Engineer: The surface this nanobody covers consists of two helices and the neighbouring loops and strands of a DUF3168 domain-containing protein from Paenibacillus.

The target is: MFADLEAIAAFCGELVEAQTYIGDIPETKSIPSICFPPPRIADGPGSVSSFRKTYTLAIRVVQATDSQAFLAAERIADGIRYARYRIPELDEEGNATGGYLRIDRLELQMAGTGEAELTAEWSRQPSYSRESYARINTLHVAGRLKSDGEAAE

The starting binder is: QLQLVESGGGLVQPGGSLRLSCEASGFTSRSNAMGWYRQAPGKQRELVAYILLGVLEIYADSVKGRFTISRDNAKNTVYLQMNSLRPEDTAIYYCAKRYLGSDGRNKTYWGKGTPVTVSS

Predicted complex (target, then binder):
């Protein structure tokens, strides 16, 4: 979960020039900045063989003016759309793993006072056991993927 | 000392090919976004091709299908293979690398640029 937040923050940080705050958001924020607070987590009573965690992240884009905040947030949203709503997963060293986190919903809303909010949602199916974990990992849940043209390790 | 060294520009006829390269040095972080922008006389600098997070290639619509970006991580070098060149591709091509500044902000370091001229 924190790795997902760092991957999203790294992606967004490569699209706009801003200070990035992850997790702990200071009361007085730099301008420009992008803030990635802890996501909201919703567990659904899921399928017979698994459950699904849905994460909702309220990304806060901070600029000097409302127009600048809108344009910066729109650039991030367009970057996610161009990437076909896939964010490269990163390992603990910040290297691409070869896996992707899929953004299921993205919504842009102005918050006023030089701020815009991008709401991003994604889901994961955490493993319950070694057997379930092994199957889920082969189906795209947090695991190491072999990469032919990419340093996944 | 941060440095970006571009090479591979020059004069080429329409339909020709060029390969640009950009070697980065002095950057402490492994894999920030790196790629190419261009600026024609009297125009704004525009995206050409870019690798996000070291893995995700994005291209401007005007070059998609003709240009290919690639990276050699061992050499901290990015390449731009430019095929089927057109006169409107004439510009100064700038290497760009994103990095985290000492003030904690994501920033862009720009190369000096390498001129590309596509003309009969």
């Amino acid at each position: 979960m924190f790795a997902d937040l760092e991957a999203i923050a790294a992606f967004c940080g490569e699209l706009v020039e801003a200070q990035t705050y992850i997790g702990d958001i200071p009361e007085t924020k730099s301008i420009p900045s992008i803030c990635f607070p802890p996501p909201r987590i919703a567990d659904g009573p899921g399928s017979v063989s698994s459950f699904r965690k849905t994460y909702t992240l309220a990304i806060r884009v901070v600029q000097a003016t409302d127009s600048q905040a809108f344009l910066a947030a729109e650039r991030i949203a367009d970057g996610i759309r161009y990437a076909r709503y896939r964010i490269p997963e990163l390992d603990e060293e910040g290297n691409a793993t070869g896996g992707y986190l899929r953004i299921d919903r993205l919504e842009l809303q102005m918050a006023g006072t030089g701020e815009a909010e991008l709401t991003a949602e994604w889901s994961r199916q955490p493993s319950y056991s070694r057997e379930s974990y092994a199957r889920i990992n082969t189906l795209h849940v947090a695991g190491r993927l072999k990469s032919d043209g990419e340093a996944a390790e | 000392q941060l440095q970006l060294v571009e090479s591979g520009g020059g004069l080429v006829q329409p339909g020709g090919s060029l390969r640009l390269s950009c070697e980065a040095s002095g950057f402490t972080s492994r894999s920030n976004a790196m790629g190419w922008y261009r600026q024609a006389p009297g125009k704004q600098r525009e995206l050409v091709a870019y690798i996000l997070l070291g893995v995700l290639e994005i291209y401007a619509d005007s070059v998609k299908g003709r240009f290919t970006i690639s990276r050699d991580n061992a050499k901290n070098t990015v390449y731009l293979q430019m095929n089927s060149l057109r006169p409107e591709d004439t510009a100064i091509y700038y290497c760009a690398k994103r990095y985290l500044g000492s003030d904690g902000r994501n920033k862009t370091y720009w190369g000096k640029g390498t001129p590309v001229t596509v003309s009969s």

How do they meet?

Analyst: The structures and effects here are computed by a structural model, so they are plausible but unmeasured. Numbering runs sequentially along each chain, without an antibody scheme. The binder's CDR2 lays hydrophobic side chains on target F11, L15, Y82, A83 and P88, while CDR3 hydrogen-bonds along target G13 to T20. Each mutant is made from the best design so far, the template.

Engineer: Describe the change in predicted affinity from R105->Y.

Analyst: Predicted affinity falls. This CDR3 arginine rests on target A18, Q19 and P32. With tyrosine the binder cannot be placed reliably, so the cause is unclear.

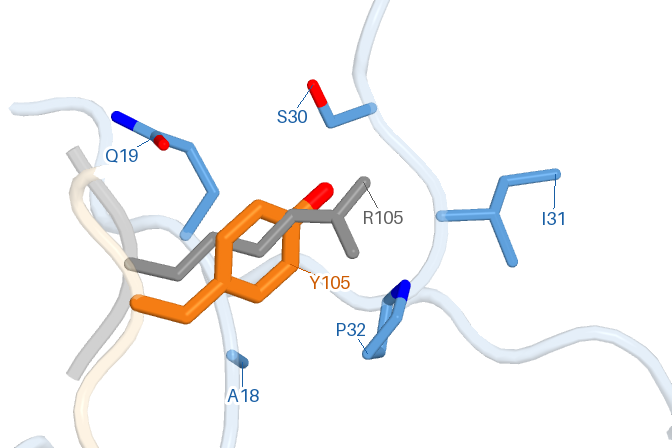
R105->Y near target A18, Q19 and P32, with the old side chain gray, the new one orange and target residues blue. In every panel, a dashed line is a polar contact in that particular model; the text counts only contacts that most of the models share.

Engineer: True or false: S31->G/I58->L/Y59->A weakens binding.

Analyst: True, predicted binding weakens. In CDR2, I58 lies against target Y82 and Y59 grazes it, while CDR1's S31 skims target E14 and G94. The mutant's placement is uncertain. A poorer fit around that target tyrosine is possible, but no substitution can be singled out.

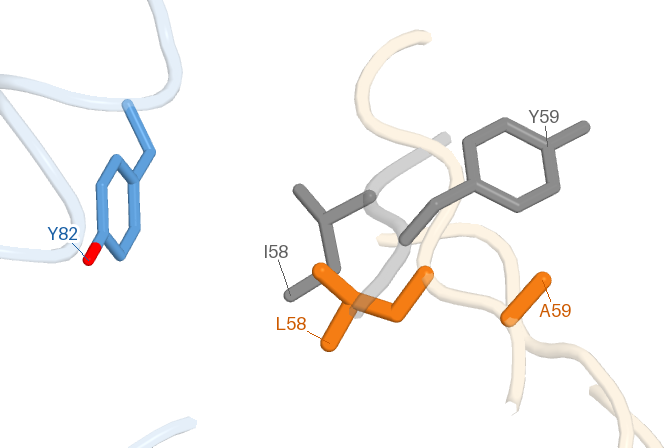
I58->L/Y59->A beside target Y82.

Engineer: Does E57->M help or hurt?

Analyst: Neither, as modelled. Both glutamate and methionine lack a lasting target contact at this CDR2 position. The template stays.

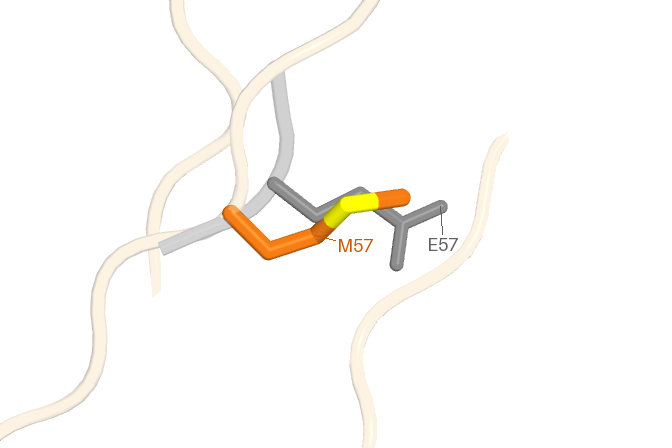
E57->M, with no target residue close enough to draw.

Engineer: Does Y50->R/L52->V/G104->D bind more tightly than the template?

Analyst: No, less tightly, by prediction. In CDR2, L52 covers target F11, E14 and L15, and Y50 brushes target E14. CDR3's G104 skirts target Q19 and T20. The mutant adds charges and shortens a hydrophobic side chain, but without a dependable complex, their effects remain unresolved.

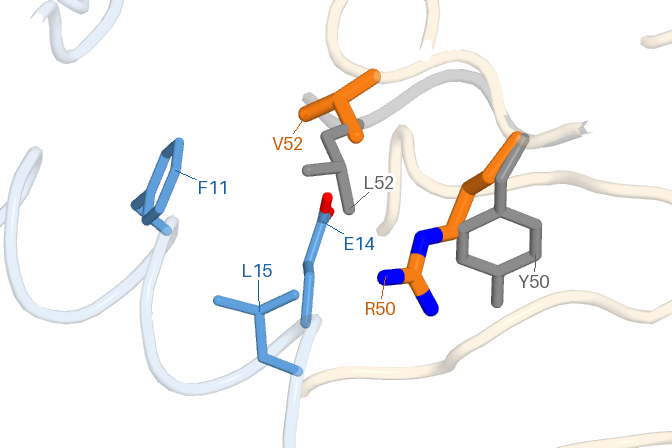
Y50->R/L52->V, laid onto the template's pose, near target F11, E14 and L15.

Engineer: With S31->T/L52->F/Y59->W, would the binder hold on more firmly?

Analyst: No, the expected hold is weaker, and no clear binding arrangement emerges. Each side chain grows. Phenylalanine might crowd target F11 and L15, though threonine near target E14 or tryptophan near target Y82 could also be responsible.

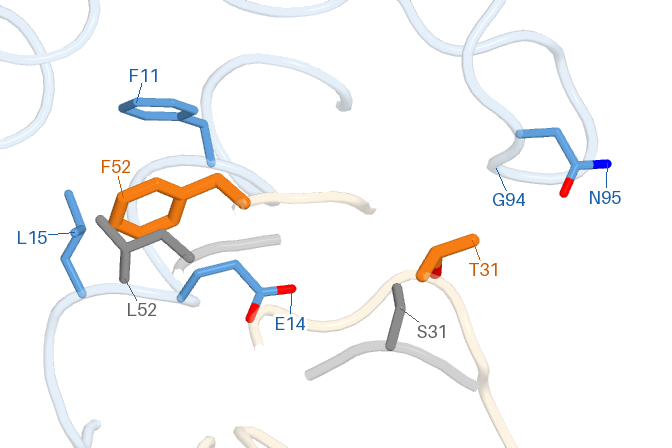
S31->T/L52->F near target F11, E14, L15 and G94.

Engineer: How does predicted affinity respond to R105->T?

Analyst: Predicted affinity rises, and this becomes the template. Threonine keeps the contact with target A18 and gives up target Q19 and P32. Elsewhere, binder D61 gains a salt bridge to target R81. Since tyrosine fares worse than arginine, a compact side chain may suit this spot.

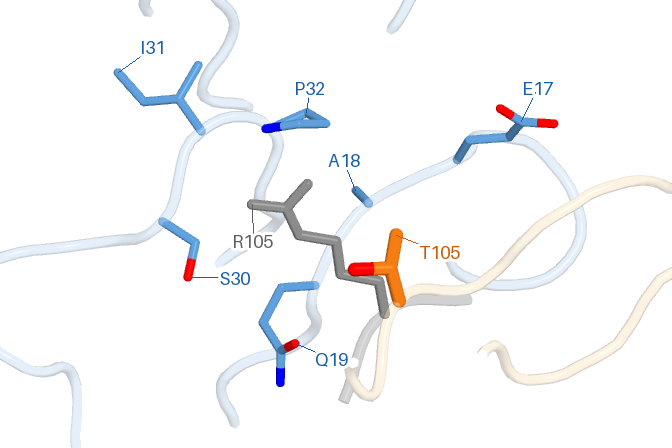
R105->T near target A18, Q19 and P32.

Engineer: True or false: R98->A/N106->T/K107->R weakens binding.

Analyst: False, predicted binding becomes far stronger, and this CDR3 mutant is the new template. R98 hydrogen-bonds to the backbone of target G13, E14 and V16, whereas alanine simply rests on target E14. T106 keeps asparagine's backbone pairing with target A18, drops its bond to target T20, and adds bonds to the backbone of target G13 and V16. Position 107 only grazes target E17 either way.

Elsewhere, binder Y50 gains a bond to target E14's backbone and contact with target L15, binder A60 meets target Y82, and binder T108 loses a hydrogen bond to target E17. Threonine may take over part of arginine's role while alanine lets the surfaces close, but the credit belongs to the combination.

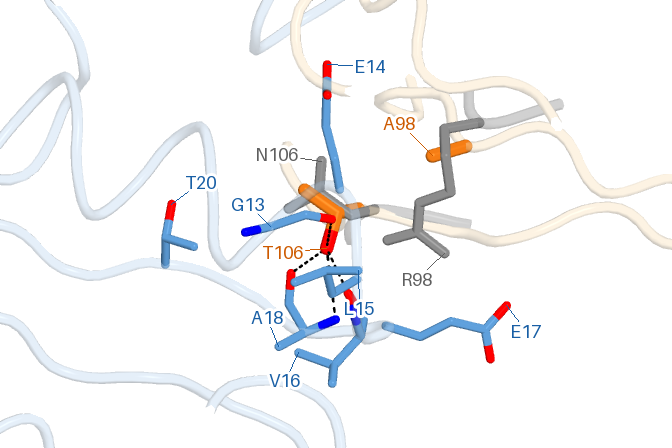
R98->A/N106->T near target G13, E14, V16, A18 and T20.

Engineer: Does L56->Y help or hurt?

Analyst: It hurts predicted binding badly. This CDR2 leucine nestles among target A83, P88 and Y100. The mutant has no trustworthy placement, though a larger, rigid ring with a polar tip plausibly fits that hydrophobic patch poorly.

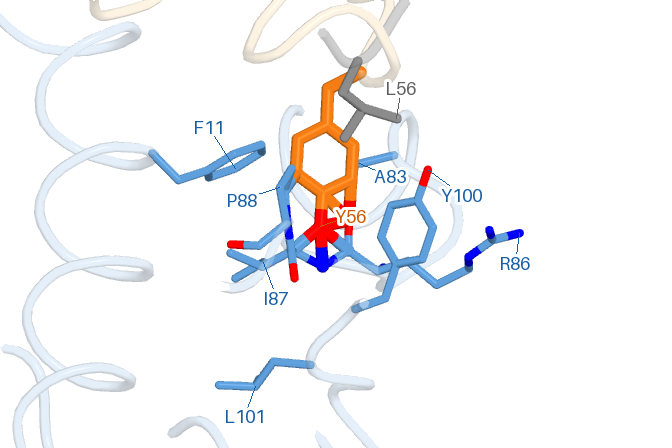
L56->Y among target A83, P88 and Y100.

Engineer: Does S102->P/T106->L/R107->K bind more tightly than the template?

Analyst: No, far less tightly in the model, which leaves the complex unresolved. Binder S102 has no stable contact and R107 hardly reaches target E17. Leucine lacks the hydroxyl that T106 offers the target backbone, a possible cause, although proline could also distort CDR3.

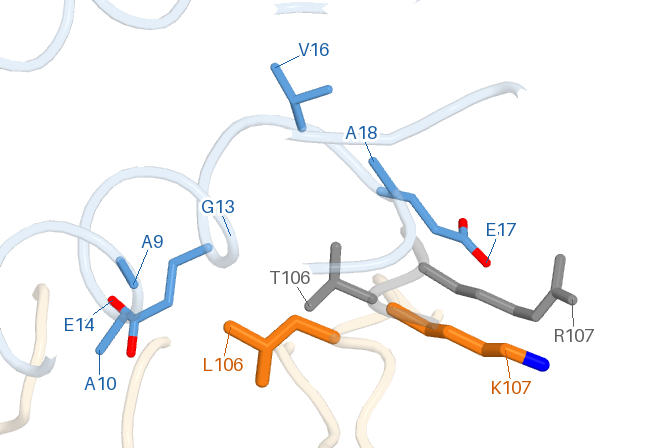
T106->L/R107->K near target G13, V16, E17 and A18.

Engineer: With T106->L alone, would the binder hold on more firmly?

Analyst: No, the predicted hold is far weaker. Leucine still touches target G13, but the hydrogen bonds to target G13, V16 and A18 vanish. The binder shifts, losing its Y50 bond to target E14, A60 contact with target Y82 and T108 packing against target E17. This substitution suffices for a large loss, probably because the exposed target backbone needs a small polar partner.

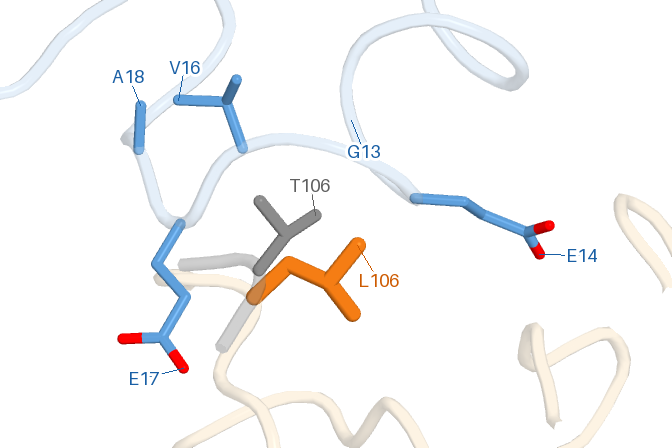
T106->L beside target G13, V16 and A18.

Engineer: Describe the change in predicted affinity from L56->E/T105->R/T106->L.

Analyst: Predicted affinity falls steeply, and the new contacts are uncertain. T106->L could account for that alone. Glutamate also brings charge to the patch at target A83 and P88, and arginine undoes the favorable change beside target A18, but their shares are unknown.

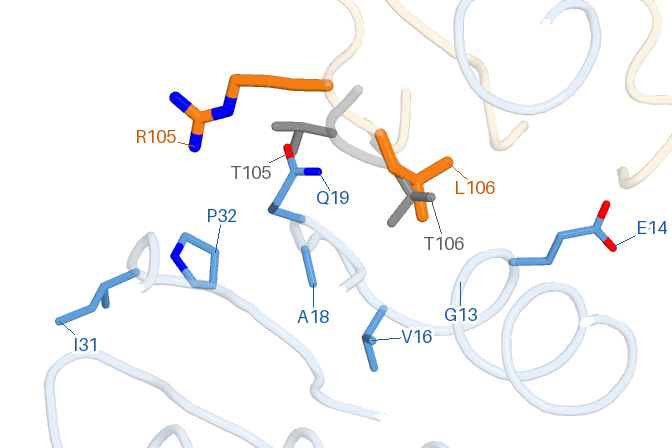
T105->R/T106->L, laid onto the template's pose, near target G13, A18 and Q19.

Engineer: True or false: T108->I weakens binding.

Analyst: False; predicted binding barely shifts. This CDR3 position keeps its backbone hydrogen bond to target E17, and isoleucine extends the packing to target L15 and V16. However, binder T105 leaves target A18, and binder T106 loses side-chain bonds to target V16 and A18. Gains and losses may cancel, and the template keeps threonine.

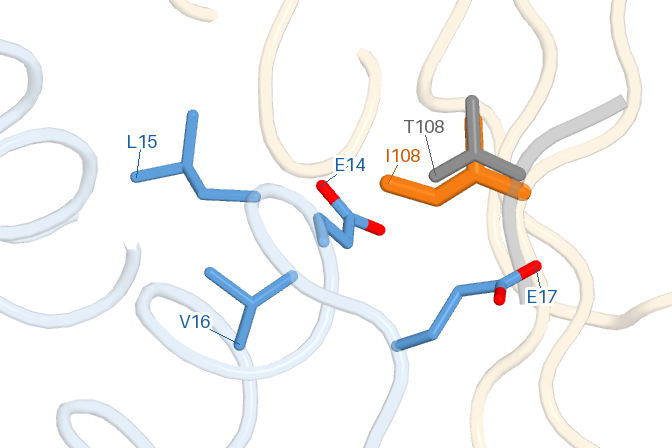
T108->I beside target L15, V16 and E17.

Engineer: Does D103->I help or hurt?

Analyst: It hurts greatly, by prediction. This CDR3 aspartate only brushes target Q19, and the mutant cannot be positioned with confidence, so contacts do not explain the loss. Aspartate may support the loop's shape.

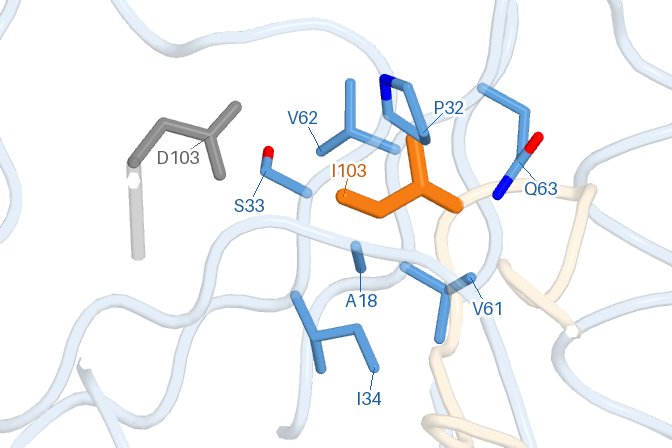
D103->I, laid onto the template's pose, near target A18, P32 and I34.

Engineer: Does G104->A bind more tightly than the template?

Analyst: No, it is expected to bind less tightly. Both residues just skim the target around Q19, but their neighbours rearrange. Binder T105 moves from target A18 to Q19, and binder R107 settles against target E17 as binder T108 loses its bond and packing there. The loop may need glycine's flexibility.

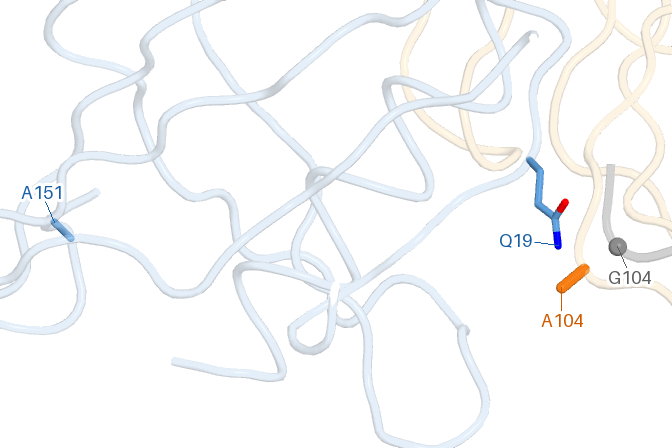
G104->A near target Q19 and A151.

Engineer: With R107->F, would the binder hold on more firmly?

Analyst: No, far less firmly, as computed. Phenylalanine presses against target E17, which arginine hardly reaches, but binder T108 loses its hold on that residue and binder Y50 loses its bond to target E14. A nonpolar ring may be a poor neighbour for this acidic stretch.

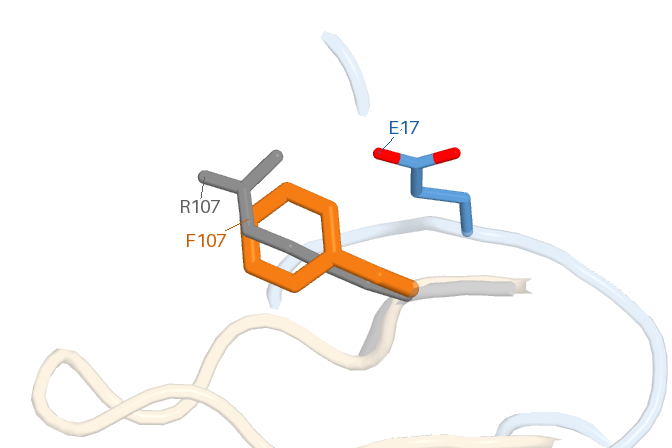
R107->F beside target E17.

Engineer: What happens to predicted affinity with L52->V?

Analyst: Predicted affinity holds steady. The shorter valine keeps target F11 but no longer reaches target L15, suggesting that contact is dispensable here. The template retains leucine.

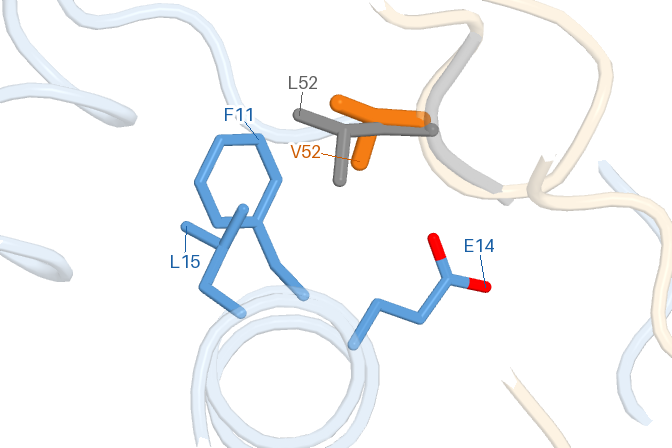
L52->V near target F11, E14 and L15.

Engineer: True or false: A98->P weakens binding.

Analyst: True, modelled binding weakens. Alanine sits against target E14, whereas proline only grazes target E14, L15 and R75. The binder shifts, and its S29 and S31 bond to target E17 and E14 respectively. Meanwhile its Y50 loses target E14 and L15, and its A60 leaves target Y82. Proline's constrained backbone may reshape the base of CDR3.

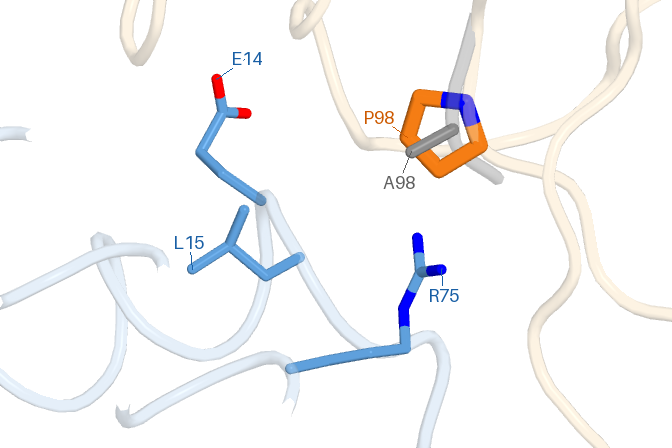
A98->P, with the old binder laid onto the new pose, near target E14, L15 and R75.

Engineer: Which design is best overall?

Analyst: The template carrying R98->A/R105->T/N106->T/K107->R, which has a confidently modelled interface and far stronger predicted binding than the start.

Its sequence is: QLQLVESGGGLVQPGGSLRLSCEASGFTSRSNAMGWYRQAPGKQRELVAYILLGVLEIYADSVKGRFTISRDNAKNTVYLQMNSLRPEDTAIYYCAKAYLGSDGTTRTYWGKGTPVTVSS

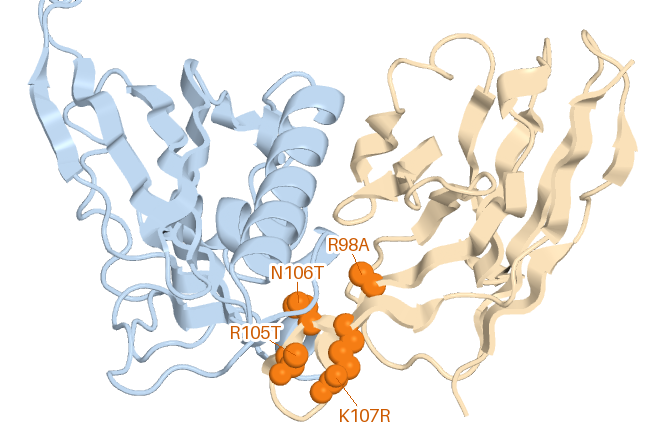
The whole final complex, with the target pale blue, the binder pale orange and side chains that differ from the start as orange spheres.

Engineer: What does this target want from a binder?

Analyst: The predictions favor hydrophobic packing from CDR2 and backbone recognition from CDR3. Binder L52, L53, V55, L56 and I58 supply aliphatic cover for target F11, L15, Y82, A83 and P88, while binder Y50 bonds to target E14's backbone. In CDR3, they favor a small hydrogen-bonding residue at 106 facing target G13, V16 and A18, compact residues at 98 and 105, and retention of D103, G104 and R107. Binder position 52 tolerates valine, and 108 tolerates isoleucine, which preserves the backbone bond to target E17. They argue against aromatics at binder positions 56, 105 and 107, proline at 98, alanine at 104, and bulky hydrophobic residues at 103 and 106.